Side-chain swaps in an antibody Fv against a bacterial protein

The target was a bacterial protein described as a large polyvalent protein associated domain-containing protein, and the sequence used may be just one domain of it. The site covered several strands, the loops between them and the C-terminal tail.

Target sequence: MSEQKCRKVYVPVNLDVDAEGNIRPRLIRWIDGRVYEIDRLKHKCRAASTKVGGCGIRYTVMIGGHESFLYNEDEKWFVEAKEQCL

Starting Fv: VH: QVQLQQSGPRLVRPSQTLSLTCAISGDSVSATSSIWSWIRQSPSRGLEWLGRTYYSSKYYNDYAVSVKSRITVNPDTSRNQFTLQLNSVTPEDTALYYCARSFVEILGLLTGLDYWGQGTLVTVSS VL: QSALTQPASVSGSPGQSITISCTGTSSDIGAFDFVSWYQQHPDKAPKVLLYEVSRRPSGVSSRFSGSKSGNTASLTISGLQAEDQADYHCSSIARNSTLVFGGGTKLTVL

Predicted structure:
């Protein structure tokens, strides 16, 4: 099974946090300045990233019809950014 | 195969609005993996990025500081195109105008401008 | 007045290697690894040669290679050929989310 190469990328995030401290991620500001709005939060759990390392609360989110993982690692947020070829 | 076809007038008078259209085939202006830009080229300034539009649940725009007060880039999903409007033009806006695409998977690293339109030489003169 | 500085012209003989520099600041080339290089023949639109500093799109010759150190990126063309005679442009993304270009370099193959 081939493994897609990924890079750990810490990103600014916009969050809604309710009065009880529950976090709902709303968007990610990408490193090229673009905004990725999070369409839906599907699930969250404590997990480790086997692709890029690190652990924390993993948020399974929908962005542009695709499922992605967003990690809260001790208040620093990262994604598994895919390397691409043209 | 992605193709970008430009259209628009080639002569514009000073103080008027320069308007160009870039029609897209082989991709969608609303694709979340694509970024749509306008670039111009002149002997005195070389290549100059003007602005972009891209879709993430809604359309977003970023514009170069030098033209931000005068520029609008509009997507048109029904015709699968995007347009450039540059207001209040002067002879300094005379240039060869290009539209171009960047492709990137969601949360992927940005590629360069991989597809370009054919170019439209716009002259601003009386 | 270009945001990135390139030499105006370079020249070389067939078979040689040449390098074109592209110098910016800590707010663009120094900030990110989003340097791209474009080749432009007369009366043609630019064509991407490299992106992400050193990555080659499919179909681009391995004679084209790229690197970056600090605020300066470099394009190297090895095994120079007559069809390499063209204008070459660098670009980067800046911290303010804008795309910036160099002034361009005219390569002459003697």
């Amino acid at each position: 099974m081939s493994e897609q190469k990924c890079r750990k990328v810490y990103v600014p995030v916009n969050l809604d946090v309710d009065a009880e401290g529950n976090i709902r991620p709303r968007l990610i500001r990408w490193i090229d300045g673009r905004v990725y709005e999070i369409d839906r939060l599907k699930h969250k759990c404590r997990a480790a990233s086997t692709k890029v390392g690190g652990c924390g609360i993993r948020y399974t989110v929908m962005i542009g019809g695709h499922e992605s993982f967003l990690y809260n690692e001790d208040e620093k947020w990262f994604v598994e950014a895919k390397e691409q070829c043209l | 195969q992605v193709q970008l076809q430009q259209s628009g007038p080639r002569l514009v008078r000073p103080s008027q609005t320069l308007s160009l259209t870039c029609a897209i085939s082989g991709d969608s202006v609303s694709a979340t993996s694509s970024i749509w830009s306008w670039i111009r080229q002149s002997p005195s300034r070389g290549l100059e990025w003007l602005g972009r539009t891209y879709y993430s649940s809604k359309y977003y725009n970023d514009y170069a500081v030098s033209v931000k007060s005068r520029i609008t880039v509009n997507p048109d999903t029904s015709r699968n195109q995007f347009t450039l409007q540059l207001n209040s033009v002067t002879p300094e806006d005379t240039a060869l105008y290009y539209c171009a695409r960047s492709f990137v998977e969601i949360l992927g690293l940005l590629t360069g401008l991989d597809y370009w339109g054919q170019g439209t030489l716009v002259t601003v003169s009386s | 007045q270009s945001a990135l500085t390139q030499p105006a012209s370079v020249s070389g003989s067939p078979g040689q290697s040449i390098t074109i520099s592209c110098t910016g600041t800590s707010s663009d080339i120094g900030a990110f690894d989003f340097v791209s290089w474009y080749q432009q023949h007369p009366d043609k639109a630019p064509k991407v040669l490299l992106y992400e500093v050193s990555r080659r799109p499919s179909g681009v010759s391995s004679r084209f290679s790229g690197s970056k150190s600090g605020n300066t990126a470099s394009l190297t063309i090895s095994g120079l050929q007559a069809e390499d005679q063209a204008d070459y442009h660098c670009s980067s993304i800046a911290r303010n989310s804008t795309l910036v270009f160099g002034g361009g370099t005219k390569l002459t193959v003697l």

Numbering is sequential along each chain and follows no antibody scheme. Every structure and outcome here reflects a computed view of the interface, and none was measured in a lab.

In the starting design, heavy-chain CDR-H2 lay along target residues R34 to D39. Heavy-chain CDR-H3 set L107 against a hydrophobic patch formed by target W30, Y36 and V79, while the light chain reached target I31, D32 and E83. Each mutant was made from the best design so far, which I'll call the parent.

In the mutant combining heavy-chain L110I with light-chain T98P, the predicted interaction with the target was greatly strengthened. Heavy-chain L110 had only grazed target D32, whereas isoleucine, which branches closer to the backbone, rested against it. The light-chain proline brushed the same aspartate, where threonine had made no lasting contact. Heavy-chain R52 also gained a salt bridge to target D32, despite coming near the positive target R34. A better fit around that aspartate may explain the gain, though neither swap was tested alone. Both were carried forward.

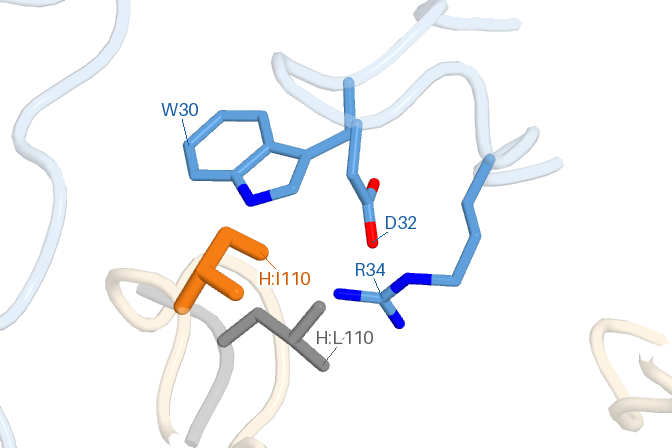
Heavy-chain L110I, with the old side chain in gray, the new one in orange, and target W30, D32 and R34 in blue. Dashes in these pictures mark polar contacts in a single prediction; the discussion ignores those that don't recur across predictions.

The complex bearing heavy-chain S56D/L109N was predicted to be far looser than the parent's. Heavy-chain S56 had hydrogen-bonded to the backbone of target V35 and E37. Heavy-chain L109 had lain against target R7, A81, K82 and E83, pairing its backbone with that of K82. The mutant could not be placed reliably, so its contacts are unknown. Plausibly, aspartate was unwelcome near the acidic target E37 and D39, or asparagine could not replace leucine's nonpolar surface.

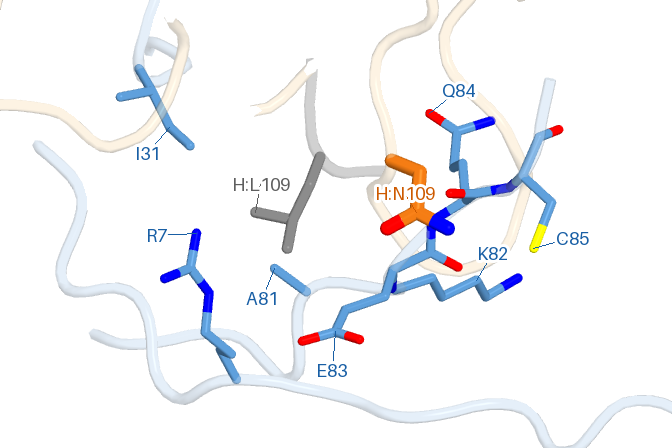
Heavy-chain L109N laid onto the parent's pose, with target R7, I31 and A81 through C85.

Predicted affinity for heavy-chain G108F was severely compromised. The glycine had made a backbone hydrogen bond to target W30. Phenylalanine gave that up and contacted target I28, W30, Y36, V79 and A81, but the pose shifted. Heavy-chain I106 came away from target I63 and H66, and heavy-chain L107 from target W30. The ring apparently found room only at its neighbors' expense.

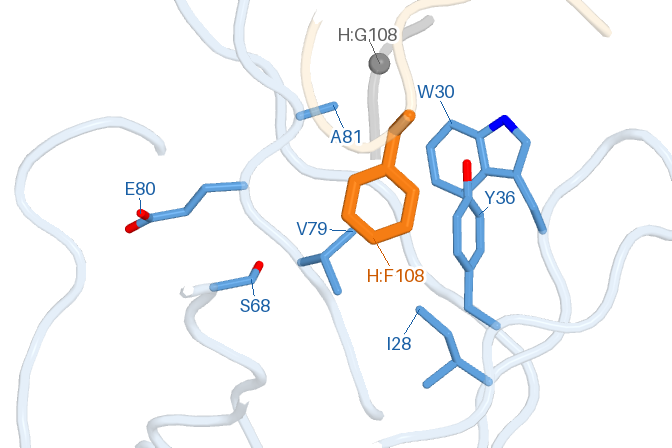
Heavy-chain G108F with target I28, W30, Y36, V79 and A81.

Introducing light-chain Y51S/R55I kept the predicted affinity about where it was. The framework tyrosine had touched target C85 and L86 and hydrogen-bonded to the backbone of Q84 and L86, none of which serine maintained. Isoleucine traded the arginine's salt bridge with target E83 for contact with Q84. New contacts may have compensated, since heavy-chain T32 gained a backbone hydrogen bond to target R34 and heavy-chain I110 reached target W30. The parent stayed as it was.

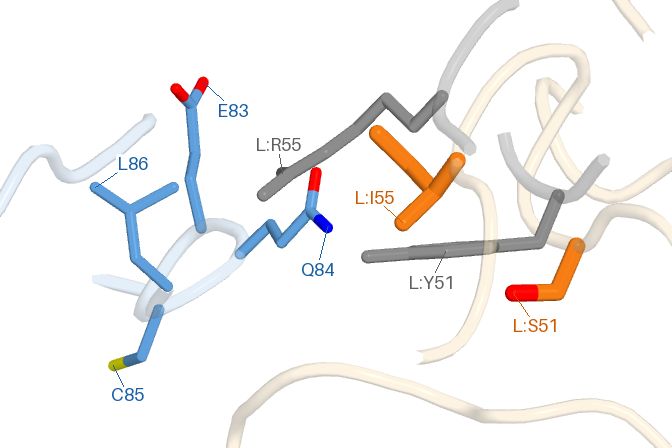
Light-chain Y51S/R55I with target E83, Q84, C85 and L86.

Heavy-chain A31S came out as affinity-enhancing in the prediction. Neither alanine nor serine at this CDR-H1 position held any steady contact with the target. Over in CDR-H3, heavy-chain I106 gained a backbone hydrogen bond to target K82, but the contacts don't show how the swap would cause that. This mutant became the parent.

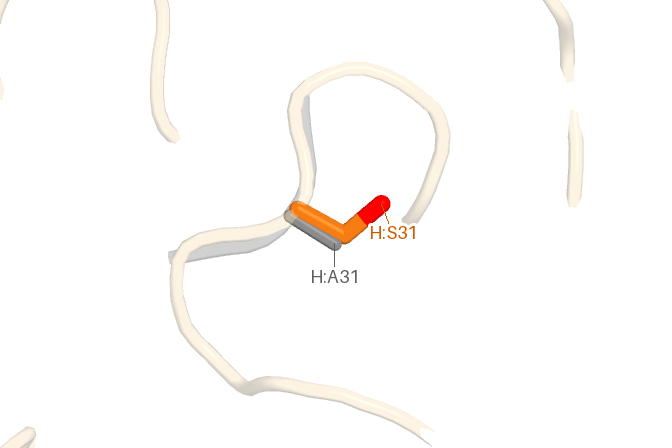
Heavy-chain A31S, with no target residue near enough to draw.

In the heavy-chain E105I/I106V mutant, the modelled interaction was greatly weakened. Heavy-chain residue 105 still touched target Q84, but its backbone hydrogen bond moved from Q84 to Y36. The shorter valine at 106 kept target I63 and picked up Y36, while losing G64, H66 and the bond to K82. Heavy-chain L109 also lost target R7, A81 and K82, which suggests that the loop as a whole sat differently.

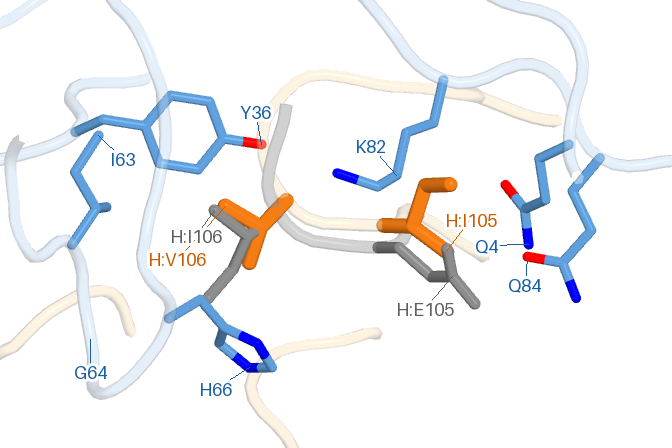
Heavy-chain E105I/I106V with target Y36, I63, G64, H66, K82 and Q84.

With heavy-chain Y54W/L107F, the complex was expected to be much looser than with the parent. Tryptophan still lay against target R34 but, lacking the tyrosine hydroxyl, made no hydrogen bond to the V35 backbone. Phenylalanine kept the leucine's contacts and added target I28 and S68. Meanwhile heavy-chain R52 lost its salt bridge to target D32 and its contact with R34. The damage may have centered on CDR-H2, though either swap could have caused it.

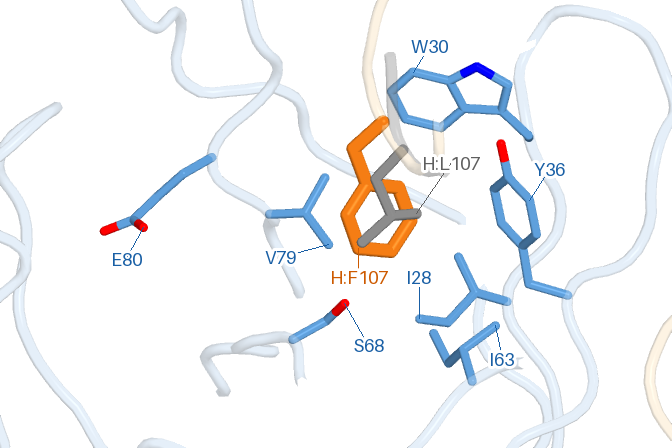
Heavy-chain L107F with target I28, W30, Y36, I63, S68 and V79.

Computed affinity for heavy-chain V104W/L107I was badly compromised. Tryptophan, like the valine before it, only skimmed the target. Isoleucine touched the same target W30, Y36, I63 and V79 as leucine, yet lost the backbone hydrogen bonds to Y36 and K82, and heavy-chain I106 lost its own bond to target K82. Branching beside the backbone, or the added bulk at heavy-chain 104, may have distorted the loop.

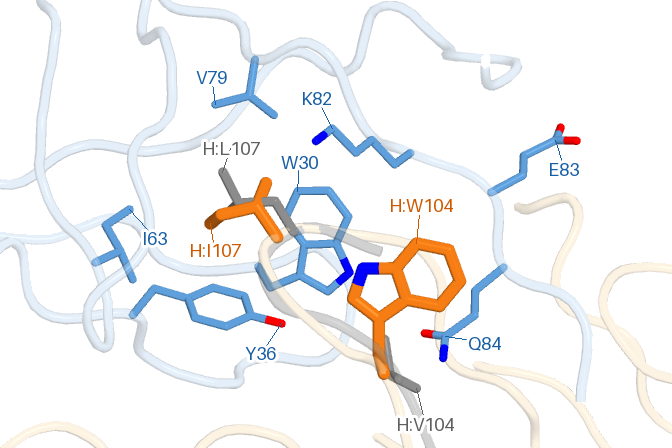
Heavy-chain V104W/L107I with target W30, Y36, I63, V79, K82 and Q84.

Introducing heavy-chain F103L/L107F sharply lowered the predicted affinity. Leucine at 103 lost the phenylalanine's contact with target L86, and heavy-chain E105 let go of target Q84. The new ring at heavy-chain 107 kept the backbone bonds and additionally reached target I28, S68 and A81. Wider coverage of the hydrophobic patch seemingly did not make up for a poorer hold on the tail.

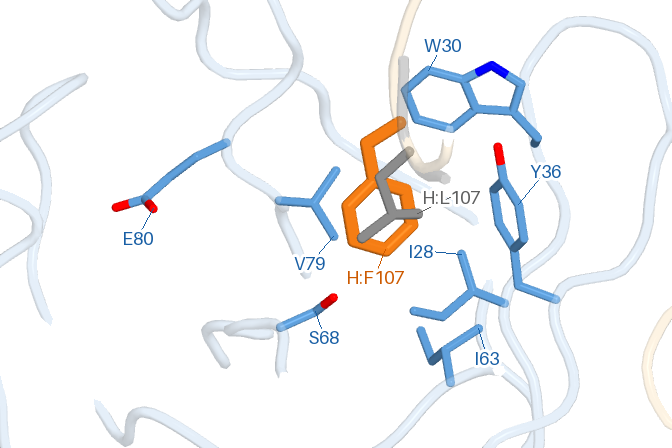
Heavy-chain L107F among target I28, W30, Y36, I63, S68, V79 and E80.

Heavy-chain L107K was predicted to be strongly affinity-reducing. Lysine kept the backbone pairing with target K82 but left W30, Y36, I63 and V79 for S68, and lost the bond to Y36. Its charge also sat close to that of target K82. As a lone swap, this was the cleanest evidence that the position suits a nonpolar side chain.

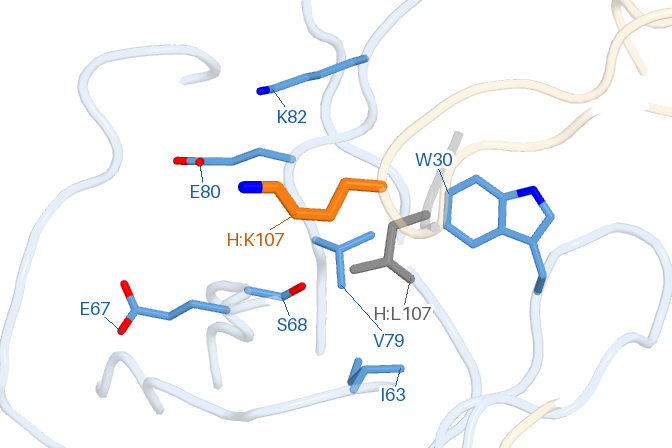
Heavy-chain L107K with target W30, I63, S68, V79 and K82.

In the light-chain E52Y mutant, the computed interaction was much weaker. The CDR-L2 glutamate had formed a salt bridge with target R7, and neutral tyrosine offered only a hydrogen bond. Heavy-chain E105 and I106 also lost their backbone bonds to target Q84 and K82, and heavy-chain I110 came off target D32. The charge pair may therefore have helped keep CDR-H3 seated.

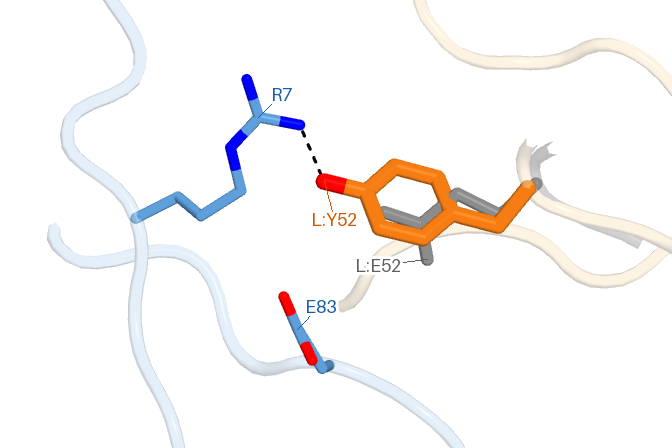
Light-chain E52Y with target R7 and E83.

The complex bearing heavy-chain L107F/L109R was predicted to be looser than the parent's. Phenylalanine again kept the leucine's contacts and added target I28. Arginine lay along target E83 and Q84, giving up R7, A81, K82 and the backbone pairing with K82. A positive side chain is plausibly a poor match for a spot flanked by target R7 and K82, although this swap was not isolated.

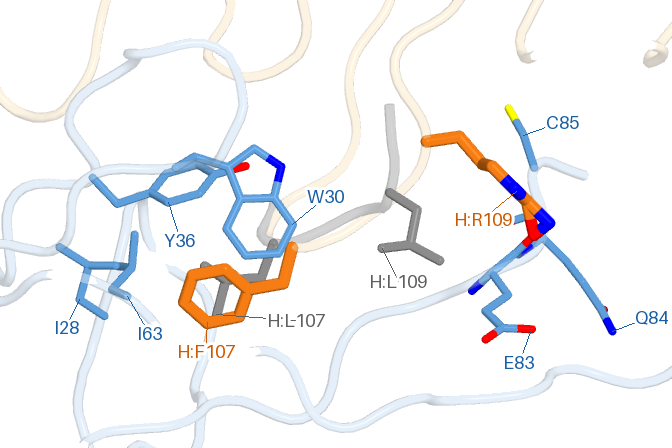
Heavy-chain L107F/L109R with target I28, W30, Y36, I63, E83 and Q84.

Predicted affinity for heavy-chain F103L together with light-chain P57M was heavily compromised. Both original residues had rested against target L86, and both replacements hardly reached it. Heavy-chain E105 also lost its backbone bond to target Q84, as it had in the earlier mutant with leucine at heavy-chain 103. A loosened tail was again a reasonable explanation.

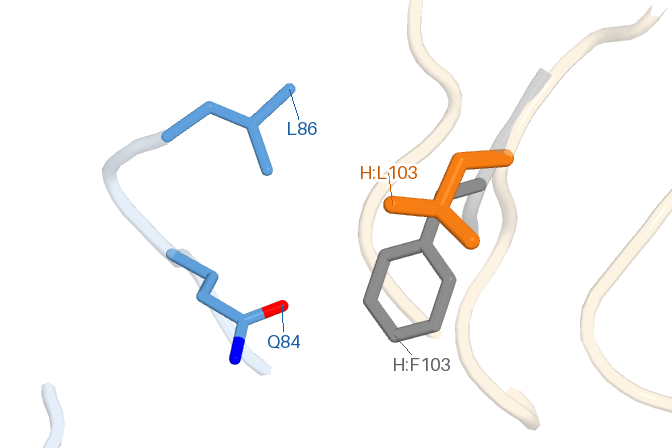
Heavy-chain F103L with target Q84 and L86.

Introducing heavy-chain E105D greatly lowered the expected affinity. Glutamate had lain against target Q84 and made a backbone hydrogen bond to it. The mutant gave no trustworthy arrangement of the complex, so there were no new contacts to interpret. Aspartate keeps the charge but is one methylene shorter, which suggests that reach or loop shape mattered here.

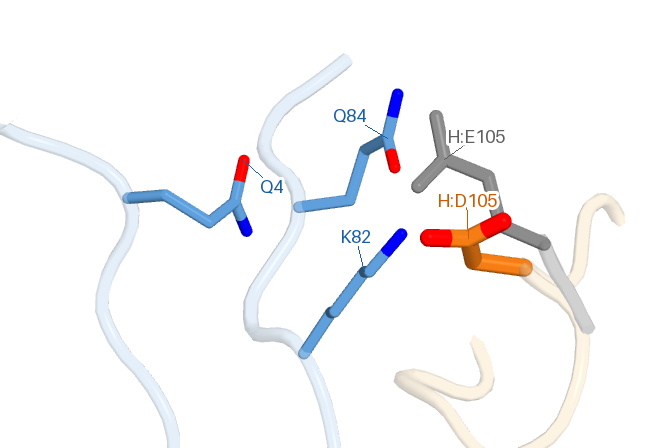
Heavy-chain E105D with target Q4, K82 and Q84.

Heavy-chain F103Y/D114P was computed to be affinity-enhancing. Tyrosine left target L86 and only brushed Q84, while proline kept the aspartate's contact with L86, offering a nonpolar ring in place of a charge. Heavy-chain E105 gained both contact and a salt bridge with target K82, perhaps because the loop was better shaped. Neither swap can take sole credit, but contact between heavy-chain 103 and target L86 was evidently dispensable in this setting. Both were carried forward.

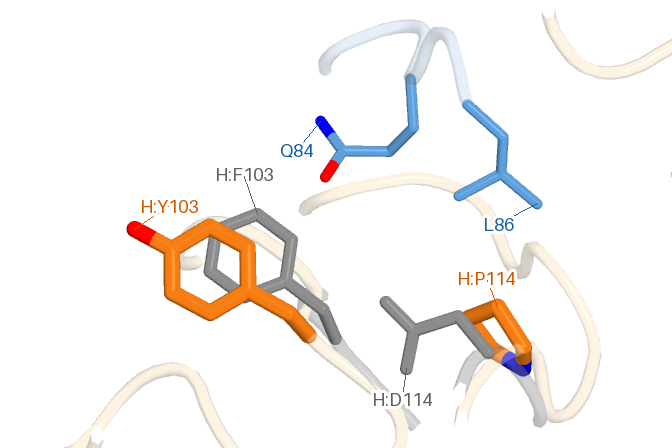
Heavy-chain F103Y/D114P with target Q84 and L86.

In the light-chain F32N/F34Y mutant, the predicted interaction was essentially preserved. Both CDR-L1 phenylalanines had touched target I31. Tyrosine kept that contact and asparagine lost it, while heavy-chain I110 newly reached target I31 and may have filled in. The swaps were not kept.

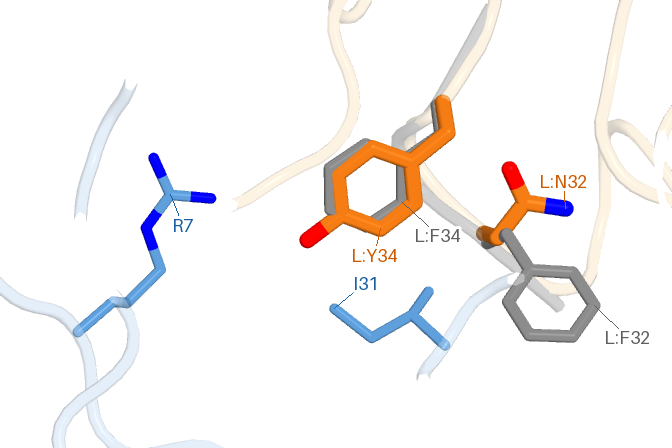
Light-chain F32N/F34Y with target R7 and I31.

The best design overall carried heavy-chain A31S/F103Y/L110I/D114P and light-chain T98P. It ranked far above the start in the predictions, and its interface was modelled with confidence.

Final Fv: VH: QVQLQQSGPRLVRPSQTLSLTCAISGDSVSSTSSIWSWIRQSPSRGLEWLGRTYYSSKYYNDYAVSVKSRITVNPDTSRNQFTLQLNSVTPEDTALYYCARSYVEILGLITGLPYWGQGTLVTVSS VL: QSALTQPASVSGSPGQSITISCTGTSSDIGAFDFVSWYQQHPDKAPKVLLYEVSRRPSGVSSRFSGSKSGNTASLTISGLQAEDQADYHCSSIARNSPLVFGGGTKLTVL

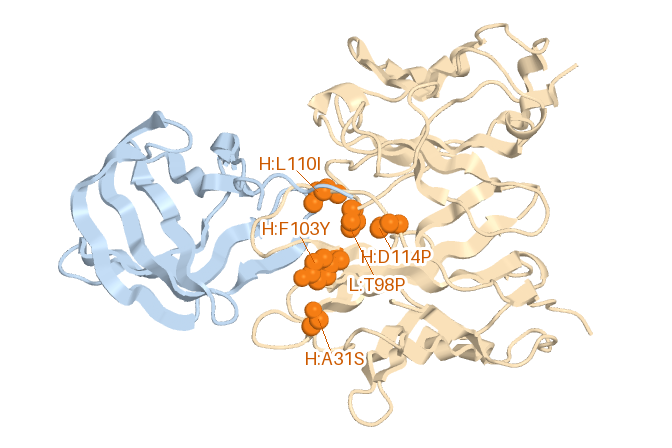
The whole final complex, with the target in pale blue, the binder in pale orange and the side chains that differ from the start as orange spheres.

For this target, the predictions favored an interface built around heavy-chain CDR-H3. That meant glutamate at 105 to reach target K82 and Q84, isoleucine at 106 beside target I63 and H66, leucine at 107 on target W30, Y36 and V79, glycine at 108, and leucine at 109 along target A81 to E83. Heavy-chain I110 with light-chain P98, and heavy-chain Y103 with P114, were favored as pairs, and heavy-chain S31 helped without touching the target. Around that core, the best models kept acidic light-chain E52 opposite target R7, basic heavy-chain R52 opposite target D32, and heavy-chain Y54 and S56 hydrogen-bonded to the target backbone. Light-chain 32, 34, 51 and 55 tolerated the swaps tried.

The predictions disfavored charge at heavy-chain 107, bulk at 108, a shorter acid at 105, and tyrosine in place of the light-chain 52 acid. Every mutant with leucine at heavy-chain 103, phenylalanine at 107 or a polar residue at 109 also fell behind, though always alongside another swap. Extra hydrophobic contact was no predicted advantage when it came with the loss of existing hydrogen bonds or salt bridges.